# Designing a minibinder against ribonuclease VapC

The target was ribonuclease VapC from Leptospira.

Target sequence: MKLLVDTSVWSEALRRKGKTLKSEETFLYQIIQTEDDISVTGIILQEILTGIREPKIFSEIEEQFRYFTFLSPSERDHIEAAKLRNALSKKGIVLATIDALIAQLAITYNLILATYDNDFLRLSGITKLKTLNFEDYKKSKRKRNID

Starting binder sequence: MKREISEDEEEFERYRKELMENPDGAERVRKRMESIRKRKEEVIEEIEEEGGDDDDDDDEKQQIVYALDFILLLLSRLLRIILR

Co-folded model of the target and the binder:
Amino acid sequence: MKLLVDTSVWSEALRRKGKTLKSEETFLYQIIQTEDDISVTGIILQEILTGIREPKIFSEIEEQFRYFTFLSPSERDHIEAAKLRNALSKKGIVLATIDALIAQLAITYNLILATYDNDFLRLSGITKLKTLNFEDYKKSKRKRNID
Amino acid sequence: MKREISEDEEEFERYRKELMENPDGAERVRKRMESIRKRKEEVIEEIEEEGGDDDDDDDEKQQIVYALDFILLLLSRLLRIILR
């Protein structure tokens, strides 16, 4: 399984704000335990690192992202993202510029977008975007373990 | 996803490869994880000792605890990859 992990999933694990949610209960924990092929793009990395005030923690996290596949969008990737955004606009669906880029990168590179964000999840079935939410991932993981 | 790699990136890729191919690589990761666990326990003790006098300071330290857990999760992945 080739994954692009959206900021919402990273942020749940990193910040766990307002809750005593255990690390083991996060979507990222389940992904990290099983999946090896995880991609990150620059804007997602920027969103993860933004707000980390401890320099040593910032450096530790930055170093660990060197062990993930890093996607750098090409000029063509940006053009295709614009086409995607235009096509969705014709259907009355407004997708932020950055979200259109993330969705298009997942489509172009045949990645499954792991996300909590309903703006991405609702695109499955009306675009070529493949998405994965936590509940469906837990179901698929149980099936693989039974087989 | 191919781009020209800067000299800093080339040095980091070489370090990454050396860590993963080094016979001691898994031990180095385990020691780093233990160091992070120790820092986490120390921060938790600081939160408990300060007794809620400053909620903003406790929130900041709690975010440090979450970030250390996040680092431990990423290191656990690295260890699993090395050991395969």

Every structure and binding outcome described here comes from computational prediction rather than measurement.

## 1. Binder positions 5, 12, 15 and 19

The first variant had leucine in place of loop residue Ile5 and, in helix 1, histidine in place of Phe12, alanine in place of Tyr15 and methionine in place of Leu19. It was a predicted improvement on the starting design and became the reference.

Phe12 had simply rested against target Arg66. His12, whose ring can hydrogen-bond, also engaged the backbone of target Phe65, Arg66 and Phe68. Ala15 and Met19 settled against target Tyr67, which their predecessors had only grazed, while position 5 stayed out of contact. No single change could be credited.

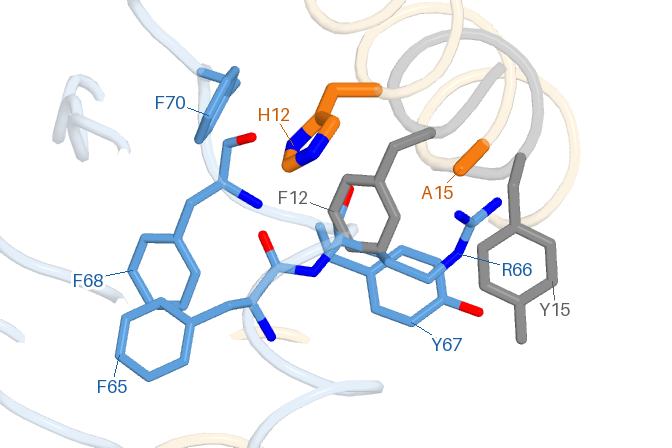
Histidine in place of Phe12 and alanine in place of Tyr15 near target Phe65 to Phe68 and Phe70, with the old binder overlaid on the new pose (old side chains gray, new orange, target blue). Only one of the repeated predictions is pictured each time, with dashes for its possible hydrogen bonds; the text goes by what most predictions agree on, which may be fewer bonds.

## 2. Binder positions 64, 66 and 70

The bottom line on tryptophan in place of Ile64, glutamine in place of Tyr66 and methionine in place of Phe70, all in helix 3, was poorer predicted binding, so the reference stood.

The binder's Phe70 had filled a hydrophobic pocket formed by target Trp10, Ala13, Leu14, Leu28, Ile61 and Phe65. Flexible methionine missed Phe65, suggesting a looser fit. Trp64 found no new partners, and Gln66's hydrogen bonds to the target backbone apparently did not compensate.

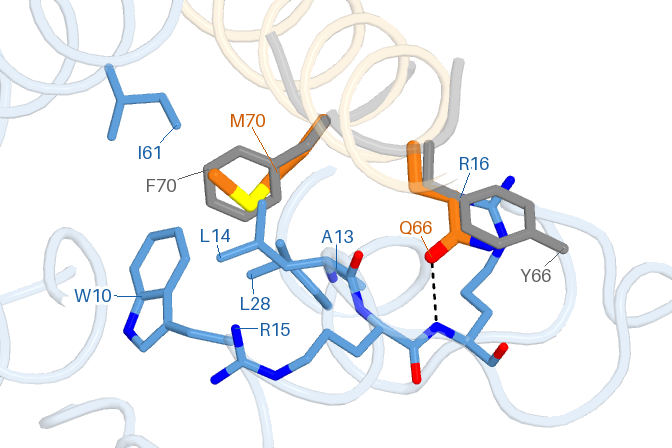
Methionine in place of Phe70 and glutamine in place of Tyr66 near target Trp10, Leu14, Arg15, Arg16 and Ile61.

## 3. Binder positions 9, 66 and 73

With glutamine in place of Glu9 (helix 1) and phenylalanine in place of both Tyr66 and Leu73 (helix 3), predicted affinity was lower, and the variant was dropped.

Gln9 lost the glutamate's hold on target Phe70, Leu71 and Ser72, including a backbone hydrogen bond. The bulkier Phe73 traded target Leu28 for Ala13 and Ser23. Phe66 kept the tyrosine's partners, making it the least likely culprit.

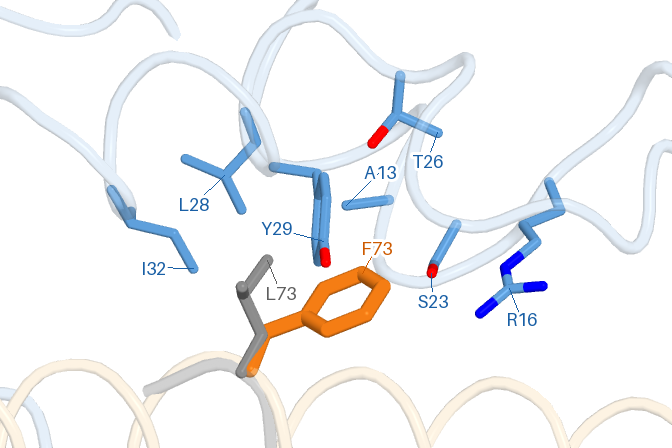
Phenylalanine in place of Leu73 near target Ala13, Ser23, Leu28, Tyr29 and Ile32.

## 4. Binder positions 3, 66, 74 and 78

This variant had methionine in place of loop residue Arg3 and, in helix 3, phenylalanine in place of Tyr66, lysine in place of Leu74 and threonine in place of Leu78. It was a large predicted regression and was discarded.

The complex could not be modelled reliably, so the new contacts were unknown. Leu74 had lain against target Gln64 and Phe68, and Leu78 against target Tyr67. Putting charged and polar groups on this oily face was plausibly costly.

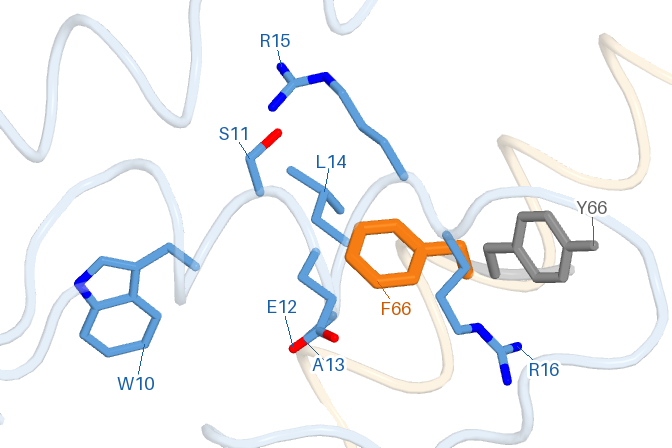
Phenylalanine in place of Tyr66 near target Trp10 to Arg16, with the variant overlaid on the earlier design's pose.

## 5. Binder positions 67, 70 and 77

For tryptophan in place of both Ala67 and Phe70, with methionine in place of Arg77, all in helix 3, the verdict was far poorer predicted binding. None was kept.

Trp70 lost target Trp10, Ile61 and Phe65 and lay toward Tyr29 and Ile32 instead. Trp67 added bulk nearby, reaching target Leu14 and Ile52, so the pair may have overcrowded the pocket. Met77 could not make the arginine's hydrogen bonds to the backbone of target Asp36 and Tyr67.

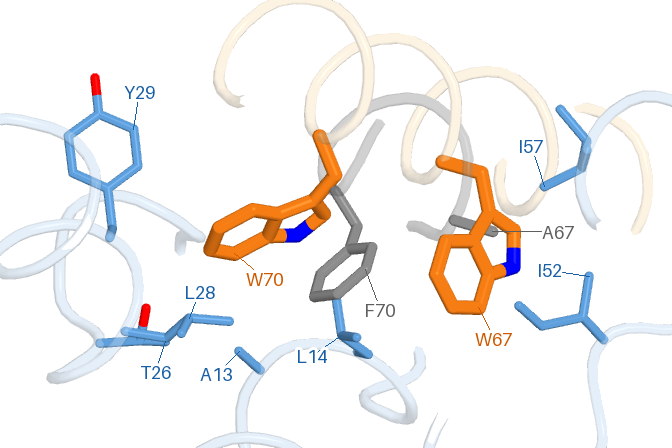
Tryptophan in place of Phe70 and Ala67 near target Leu14, Leu28, Tyr29, Ile52 and Ile57.

## 6. Binder positions 8, 36 and 78

Predicted affinity fell with methionine in place of Asp8 (helix 1), asparagine in place of Ile36 (helix 2) and valine in place of Leu78 (helix 3). The reference was unchanged.

Met8 still touched target Phe70, Val78 still touched target Tyr67, and Asn36 merely brushed target Glu60. These contacts explained little, although valine's poor fit to helices may have mattered.

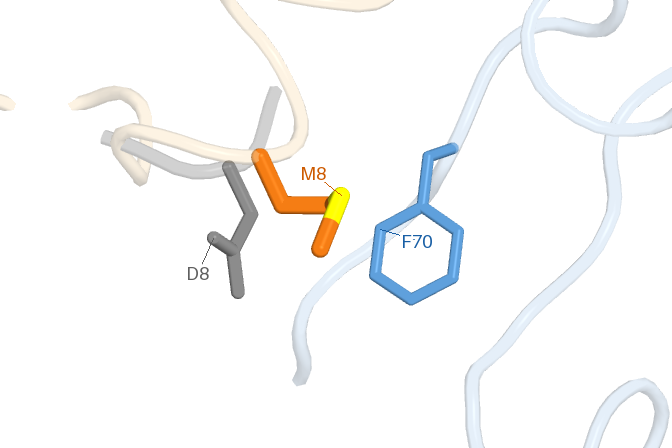
Methionine in place of Asp8 beside target Phe70.

## 7. Binder positions 8, 12 and 77

Next came lysine in place of Asp8 and methionine in place of His12 (helix 1), with lysine in place of Arg77 (helix 3). This was a predicted step back and was not retained.

Lys8 stayed against target Phe70, but Met12 lost the histidine's backbone hydrogen bonds. Lys77 kept target Ile32 and Phe68 yet lost its bonds to the target backbone, suggesting that positive charge alone was insufficient there.

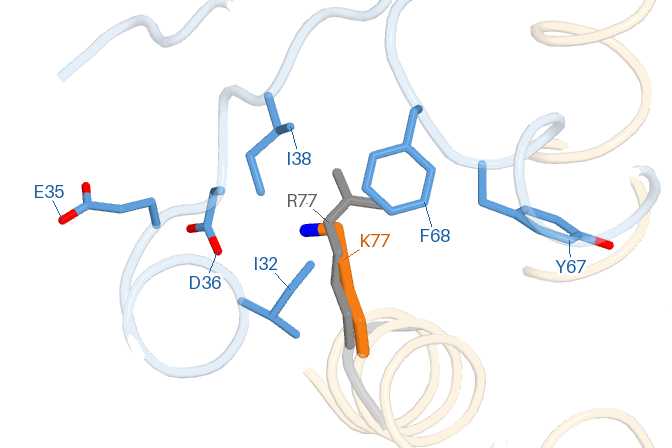
Lysine in place of Arg77 near target Ile32, Asp36, Tyr67 and Phe68.

## 8. Binder positions 19, 32, 36 and 66

Glycine in place of Met19 (helix 1), asparagine in place of Arg32 and arginine in place of Ile36 (helix 2), and glutamate in place of Tyr66 (helix 3) gave much poorer predicted binding and were set aside.

Arg36 took over Arg32's salt bridge to target Glu60. Gly19, however, nearly lost target Tyr67, and glycine tends to destabilize helices. Glu66 hydrogen-bonded to the target backbone but gave up the ring's contact with target Arg15.

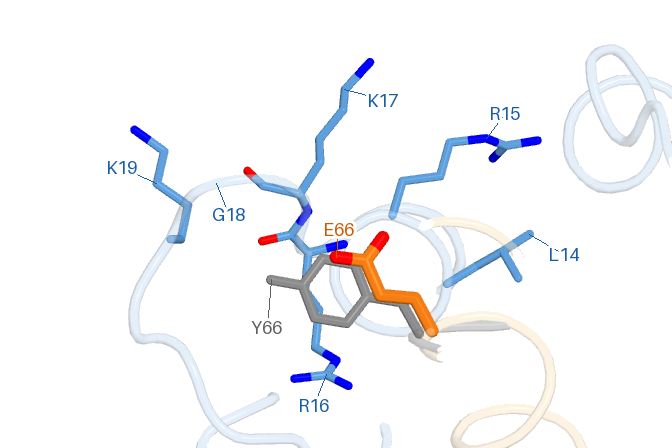
Glutamate in place of Tyr66 near target Leu14 to Lys19.

## 9. Binder positions 74, 75, 77 and 80

After helix 3 received alanine in place of Leu74 and lysine in place of Leu75, Arg77 and Arg80, predicted affinity was far lower. The reference stood.

Both Ala74 and Lys77 lost target Phe68. Lys80 lost the arginine's salt bridge to target Asp36 and its bonds to the neighbouring backbone. Lys75 gained a salt bridge to target Glu60 and Lys77 still bonded to backbone, but these apparently could not offset the losses.

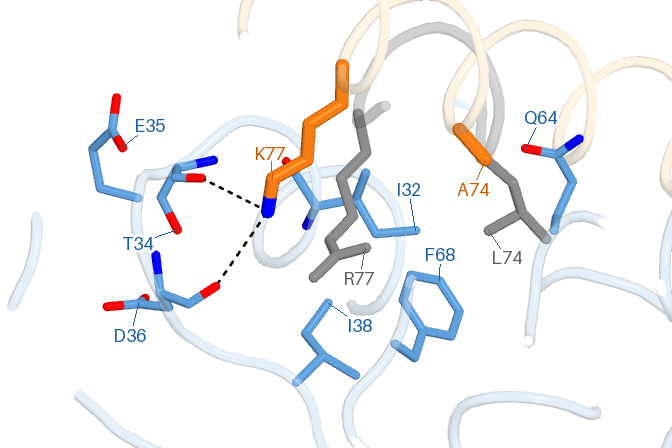
Lysine in place of Arg77 and alanine in place of Leu74 near target Ile32, Asp36, Gln64 and Phe68.

## 10. Binder positions 12, 64, 66 and 81

This variant combined aspartate in place of His12 (helix 1) with tryptophan in place of Ile64 and Ile81 and glutamine in place of Tyr66 (helix 3). It was a predicted regression and went no further.

Asp12 exchanged the histidine's backbone bonds for a salt bridge to target Arg66, probably a poor trade, since exposed charges are already well solvated. Gln66 lost target Arg15, Trp64 kept its partners, and Trp81 newly reached target Tyr67.

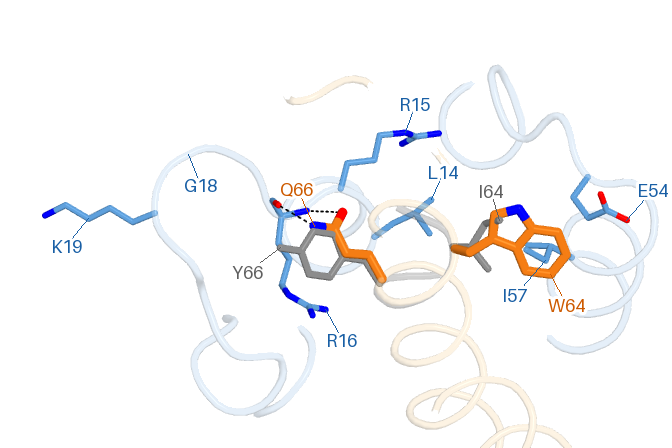
Glutamine in place of Tyr66 and tryptophan in place of Ile64 near target Arg15, Arg16, Glu54 and Ile57.

## 11. Binder positions 70, 74 and 75

The result of proline in place of Phe70, isoleucine in place of Leu74 and tyrosine in place of Leu75, all in helix 3, was far poorer predicted binding. All were dropped.

Pro70 touched only target Ala13 and Leu14, vacating much of the pocket, and proline also disrupts helical hydrogen bonding. That probably outweighed Ile74's added reach to target Trp10 and Ile32, and Tyr75's hydrogen bond to target Glu60.

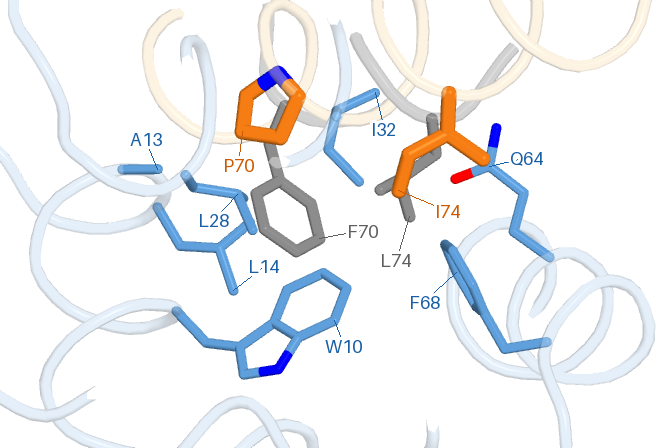
Proline in place of Phe70 and isoleucine in place of Leu74 near target Trp10, Ala13, Leu14, Gln64 and Phe68.

## 12. Binder positions 12, 13, 74 and 78

With tryptophan in place of His12 and tyrosine in place of Glu13 (helix 1), plus tryptophan in place of Leu74 and glutamate in place of Leu78 (helix 3), predicted affinity dropped sharply. The reference remained.

Trp12 lost the backbone bonds, Tyr13 found no lasting partner, and charged Glu78 only skimmed target Tyr67. Trp74 additionally reached target Trp10, Ile32 and Phe65, a reminder that wider contact need not mean a better design.

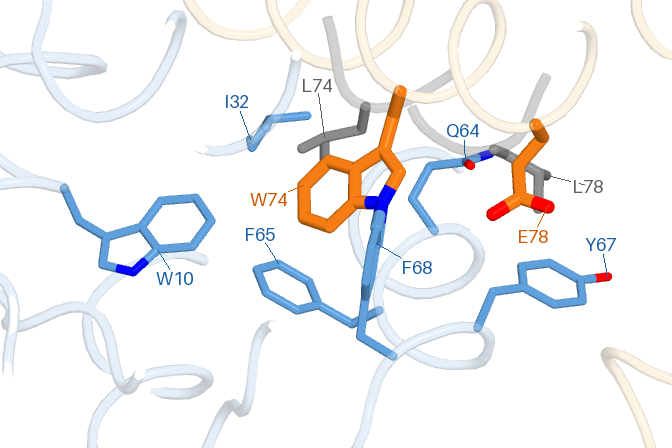
Tryptophan in place of Leu74 and glutamate in place of Leu78 near target Trp10, Gln64, Tyr67 and Phe68.

## 13. Binder positions 11, 16, 77 and 80

Here aspartate stood in place of Glu11 and Arg16 (helix 1), with glutamine in place of Arg77 and methionine in place of Arg80 (helix 3). The variant was predicted to trail the reference and was discarded.

Both aspartates were probably too short: Asp11 lost a salt bridge to target Arg66, and Asp16 lost target Tyr67, Phe68 and Thr69. Gln77 and Met80 stayed against target Ile32 but lacked the arginines' polar links around target Asp36.

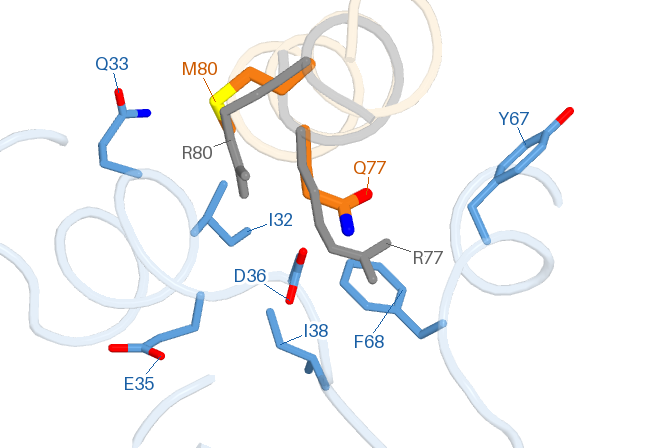
Glutamine in place of Arg77 and methionine in place of Arg80 near target Ile32, Glu35, Asp36 and Phe68.

## 14. Binder positions 3, 66, 71 and 77

Glutamate in place of loop residue Arg3, together with arginine in place of Tyr66, glutamine in place of Ile71 and isoleucine in place of Arg77 in helix 3, gave much weaker predicted binding. None was carried forward.

Glu3 lost target Tyr109, and the binder's Arg66 sat beside the like-charged target Arg16. Gln71 lost target Ile57 and put a polar group against target Ile61, probably unfavorably. Ile77 reached target Ile38 but made no hydrogen bonds.

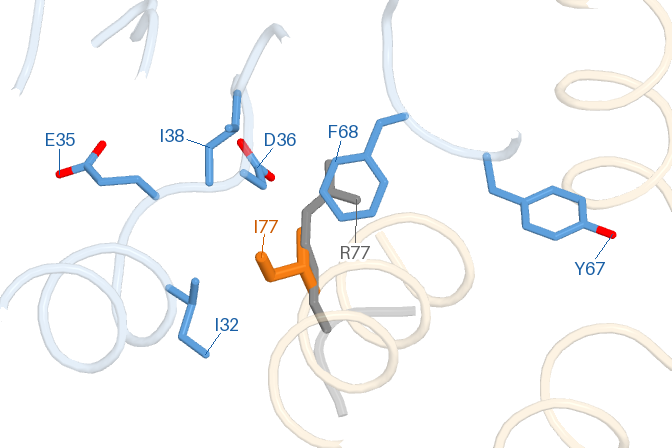
Isoleucine in place of Arg77 near target Ile32, Asp36, Ile38 and Phe68.

## 15. Binder positions 3, 8, 73 and 80

After phenylalanine in place of Arg3 (loop), glutamine in place of Asp8 (helix 1), and tryptophan in place of Leu73 and tyrosine in place of Arg80 (helix 3), predicted affinity was lower. The reference held.

Gln8 kept target Phe70, and Trp73 spread onto target Ala13, Ser23 and Thr26. Phe3 lost target Tyr109, while Tyr80 gave up the salt bridge to target Asp36 and the nearby backbone bonds, a likely cost.

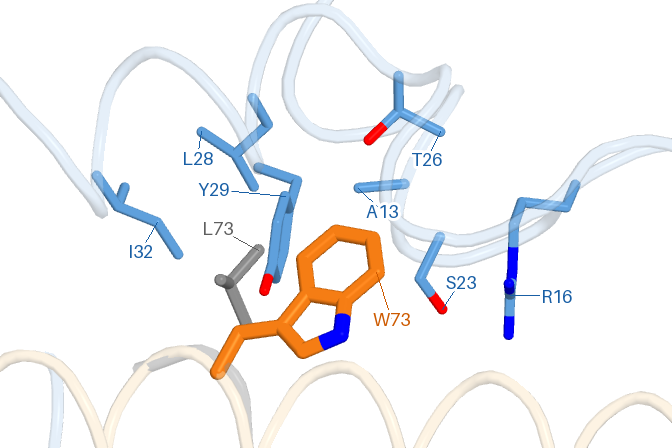
Tryptophan in place of Leu73 near target Ala13, Ser23, Thr26, Leu28, Tyr29 and Ile32.

## 16. Binder positions 63, 70, 74 and 80

This helix 3 variant had isoleucine in place of Gln63, methionine in place of Phe70, tyrosine in place of Leu74 and lysine in place of Arg80. It was a large predicted regression and was dropped.

The binder shifted on the target. Met70 moved from the pocket toward target Tyr29 and Ile32, and Tyr74 left target Gln64. Ile63 lost a bond to the backbone of target Arg15, and Lys80 lost its partners. Weakening several anchors together probably allowed the slip.

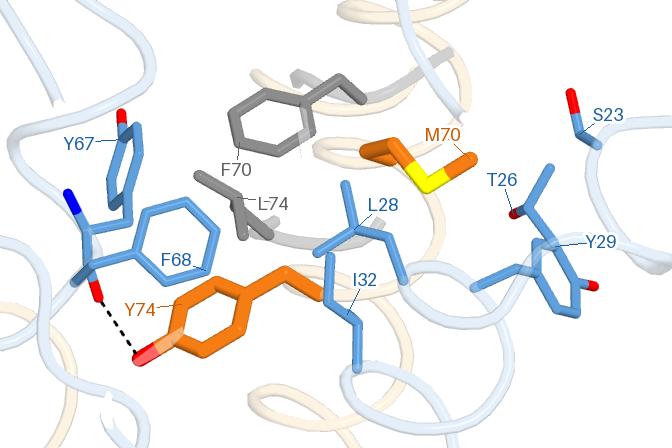
Methionine in place of Phe70 and tyrosine in place of Leu74 near target Leu28, Tyr29, Ile32, Tyr67 and Phe68, with the old binder overlaid on the new pose.

## 17. Binder positions 8, 32 and 77

The bottom line on glutamate in place of Asp8 (helix 1), histidine in place of Arg32 (helix 2) and tyrosine in place of Arg77 (helix 3) was improved predicted binding. This variant became the reference.

Tyr77 lay against target Ile32, Asp36, Ile38 and Phe68, keeping the hydrogen bond to the Asp36 backbone though not to Tyr67. Its ring and hydroxyl plausibly suited a site both hydrophobic and polar. Glu8 stayed on target Phe70, and His32 replaced the salt bridge to target Glu60 with a hydrogen bond. The individual contributions were not separated.

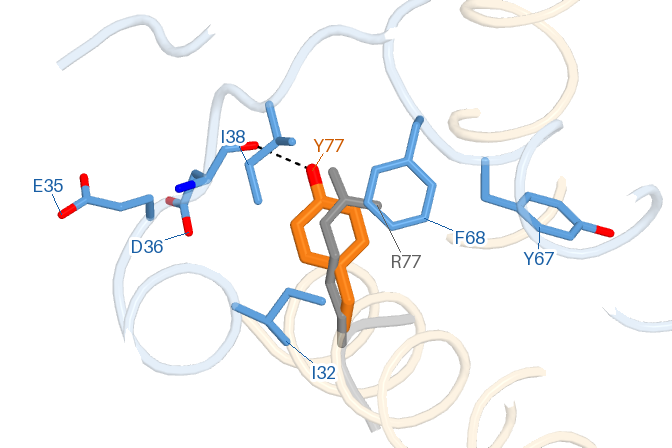
Tyrosine in place of Arg77 near target Ile32, Asp36, Ile38 and Phe68.

## 18. Binder positions 3, 9, 71 and 84

With tyrosine in place of Arg3 and methionine in place of Arg84 (both in loops), glutamine in place of Glu9 (helix 1) and glutamate in place of Ile71 (helix 3), predicted affinity was lower. The new reference stood.

Glu71 bonded to target Gln64 but brought negative charge close to target Glu60, probably causing repulsion. Met84 lost a salt bridge to target Asp36. Gln9 left target Phe70 to Ser72 for Tyr109, and position 3 moved from target Tyr109 to Thr108.

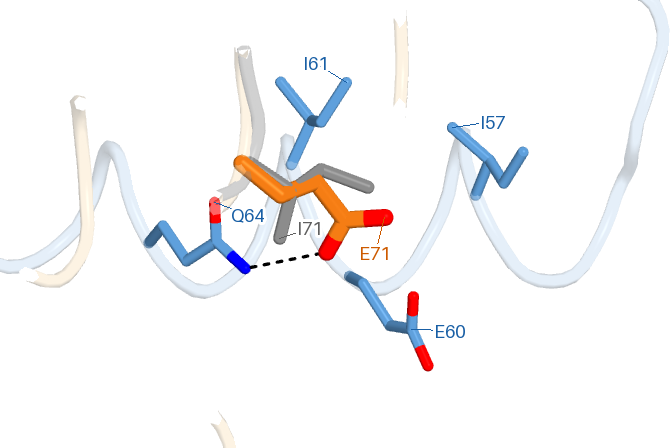
Glutamate in place of Ile71 near target Ile57, Glu60, Ile61 and Gln64.

## 19. Binder positions 22, 32 and 66

This variant had aspartate in place of Asn22 (loop), methionine in place of His32 (helix 2) and phenylalanine in place of Tyr66 (helix 3). Predicted binding was about the same, and the reference was kept.

Position 22 remained out of contact, and Phe66 still lay against target Arg15 and Arg16, suggesting that the hydroxyl was dispensable. Met32 lost the bond to target Glu60, but the binder's Arg39 formed a salt bridge there, perhaps compensating.

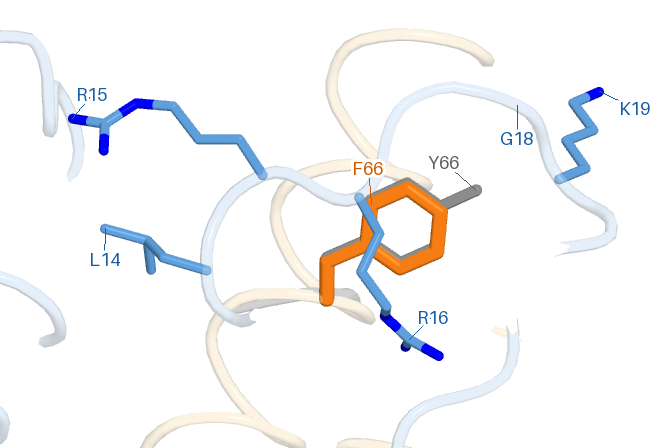
Phenylalanine in place of Tyr66 near target Leu14, Arg15, Arg16 and Lys19.

## The final design and what VapC wants

The best design was variant 17, which also carried the changes from variant 1. It had a confidently modelled interface and was predicted to bind better than the starting design.

Final sequence: MKRELSEEEEEHERARKEMMENPDGAERVRKHMESIRKRKEEVIEEIEEEGGDDDDDDDEKQQIVYALDFILLLLSYLLRIILR

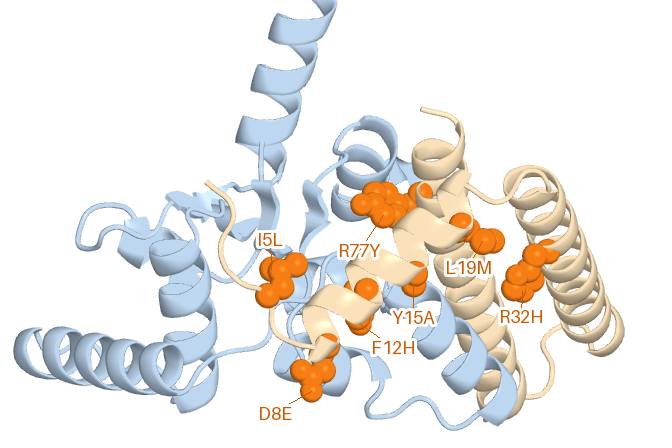
The whole final complex, with the target pale blue, the binder pale orange and side chains that differ from the start as orange spheres.

Because changes always came in groups, these preferences are inferences. The predictions favored a hydrophobic face on binder helix 3: phenylalanine at 70 in the pocket around target Trp10, Leu14 and Ile61, supported by Ile71, Leu73, Leu74 and Leu78. Around it, they favored an aromatic ring at 66 against target Arg15 and Arg16, tyrosine at 77 between target Ile32, Ile38 and Phe68, and arginines at 80 and 84 for target Asp36.

On binder helix 1, they favored histidine at 12 to bond with the target backbone around Arg66, along with Glu8, Glu9, Ala15, Arg16 and Met19 along target Tyr67 to Ser72. Binder position 32 appeared more tolerant.

The predictions disfavored replacing binder Phe70 or Leu74, whether with larger or smaller side chains, and putting polar groups at 71 or 78. They also disfavored giving up the hydrogen bonds of binder His12 and Arg80, even in designs that gained packing or salt bridges elsewhere.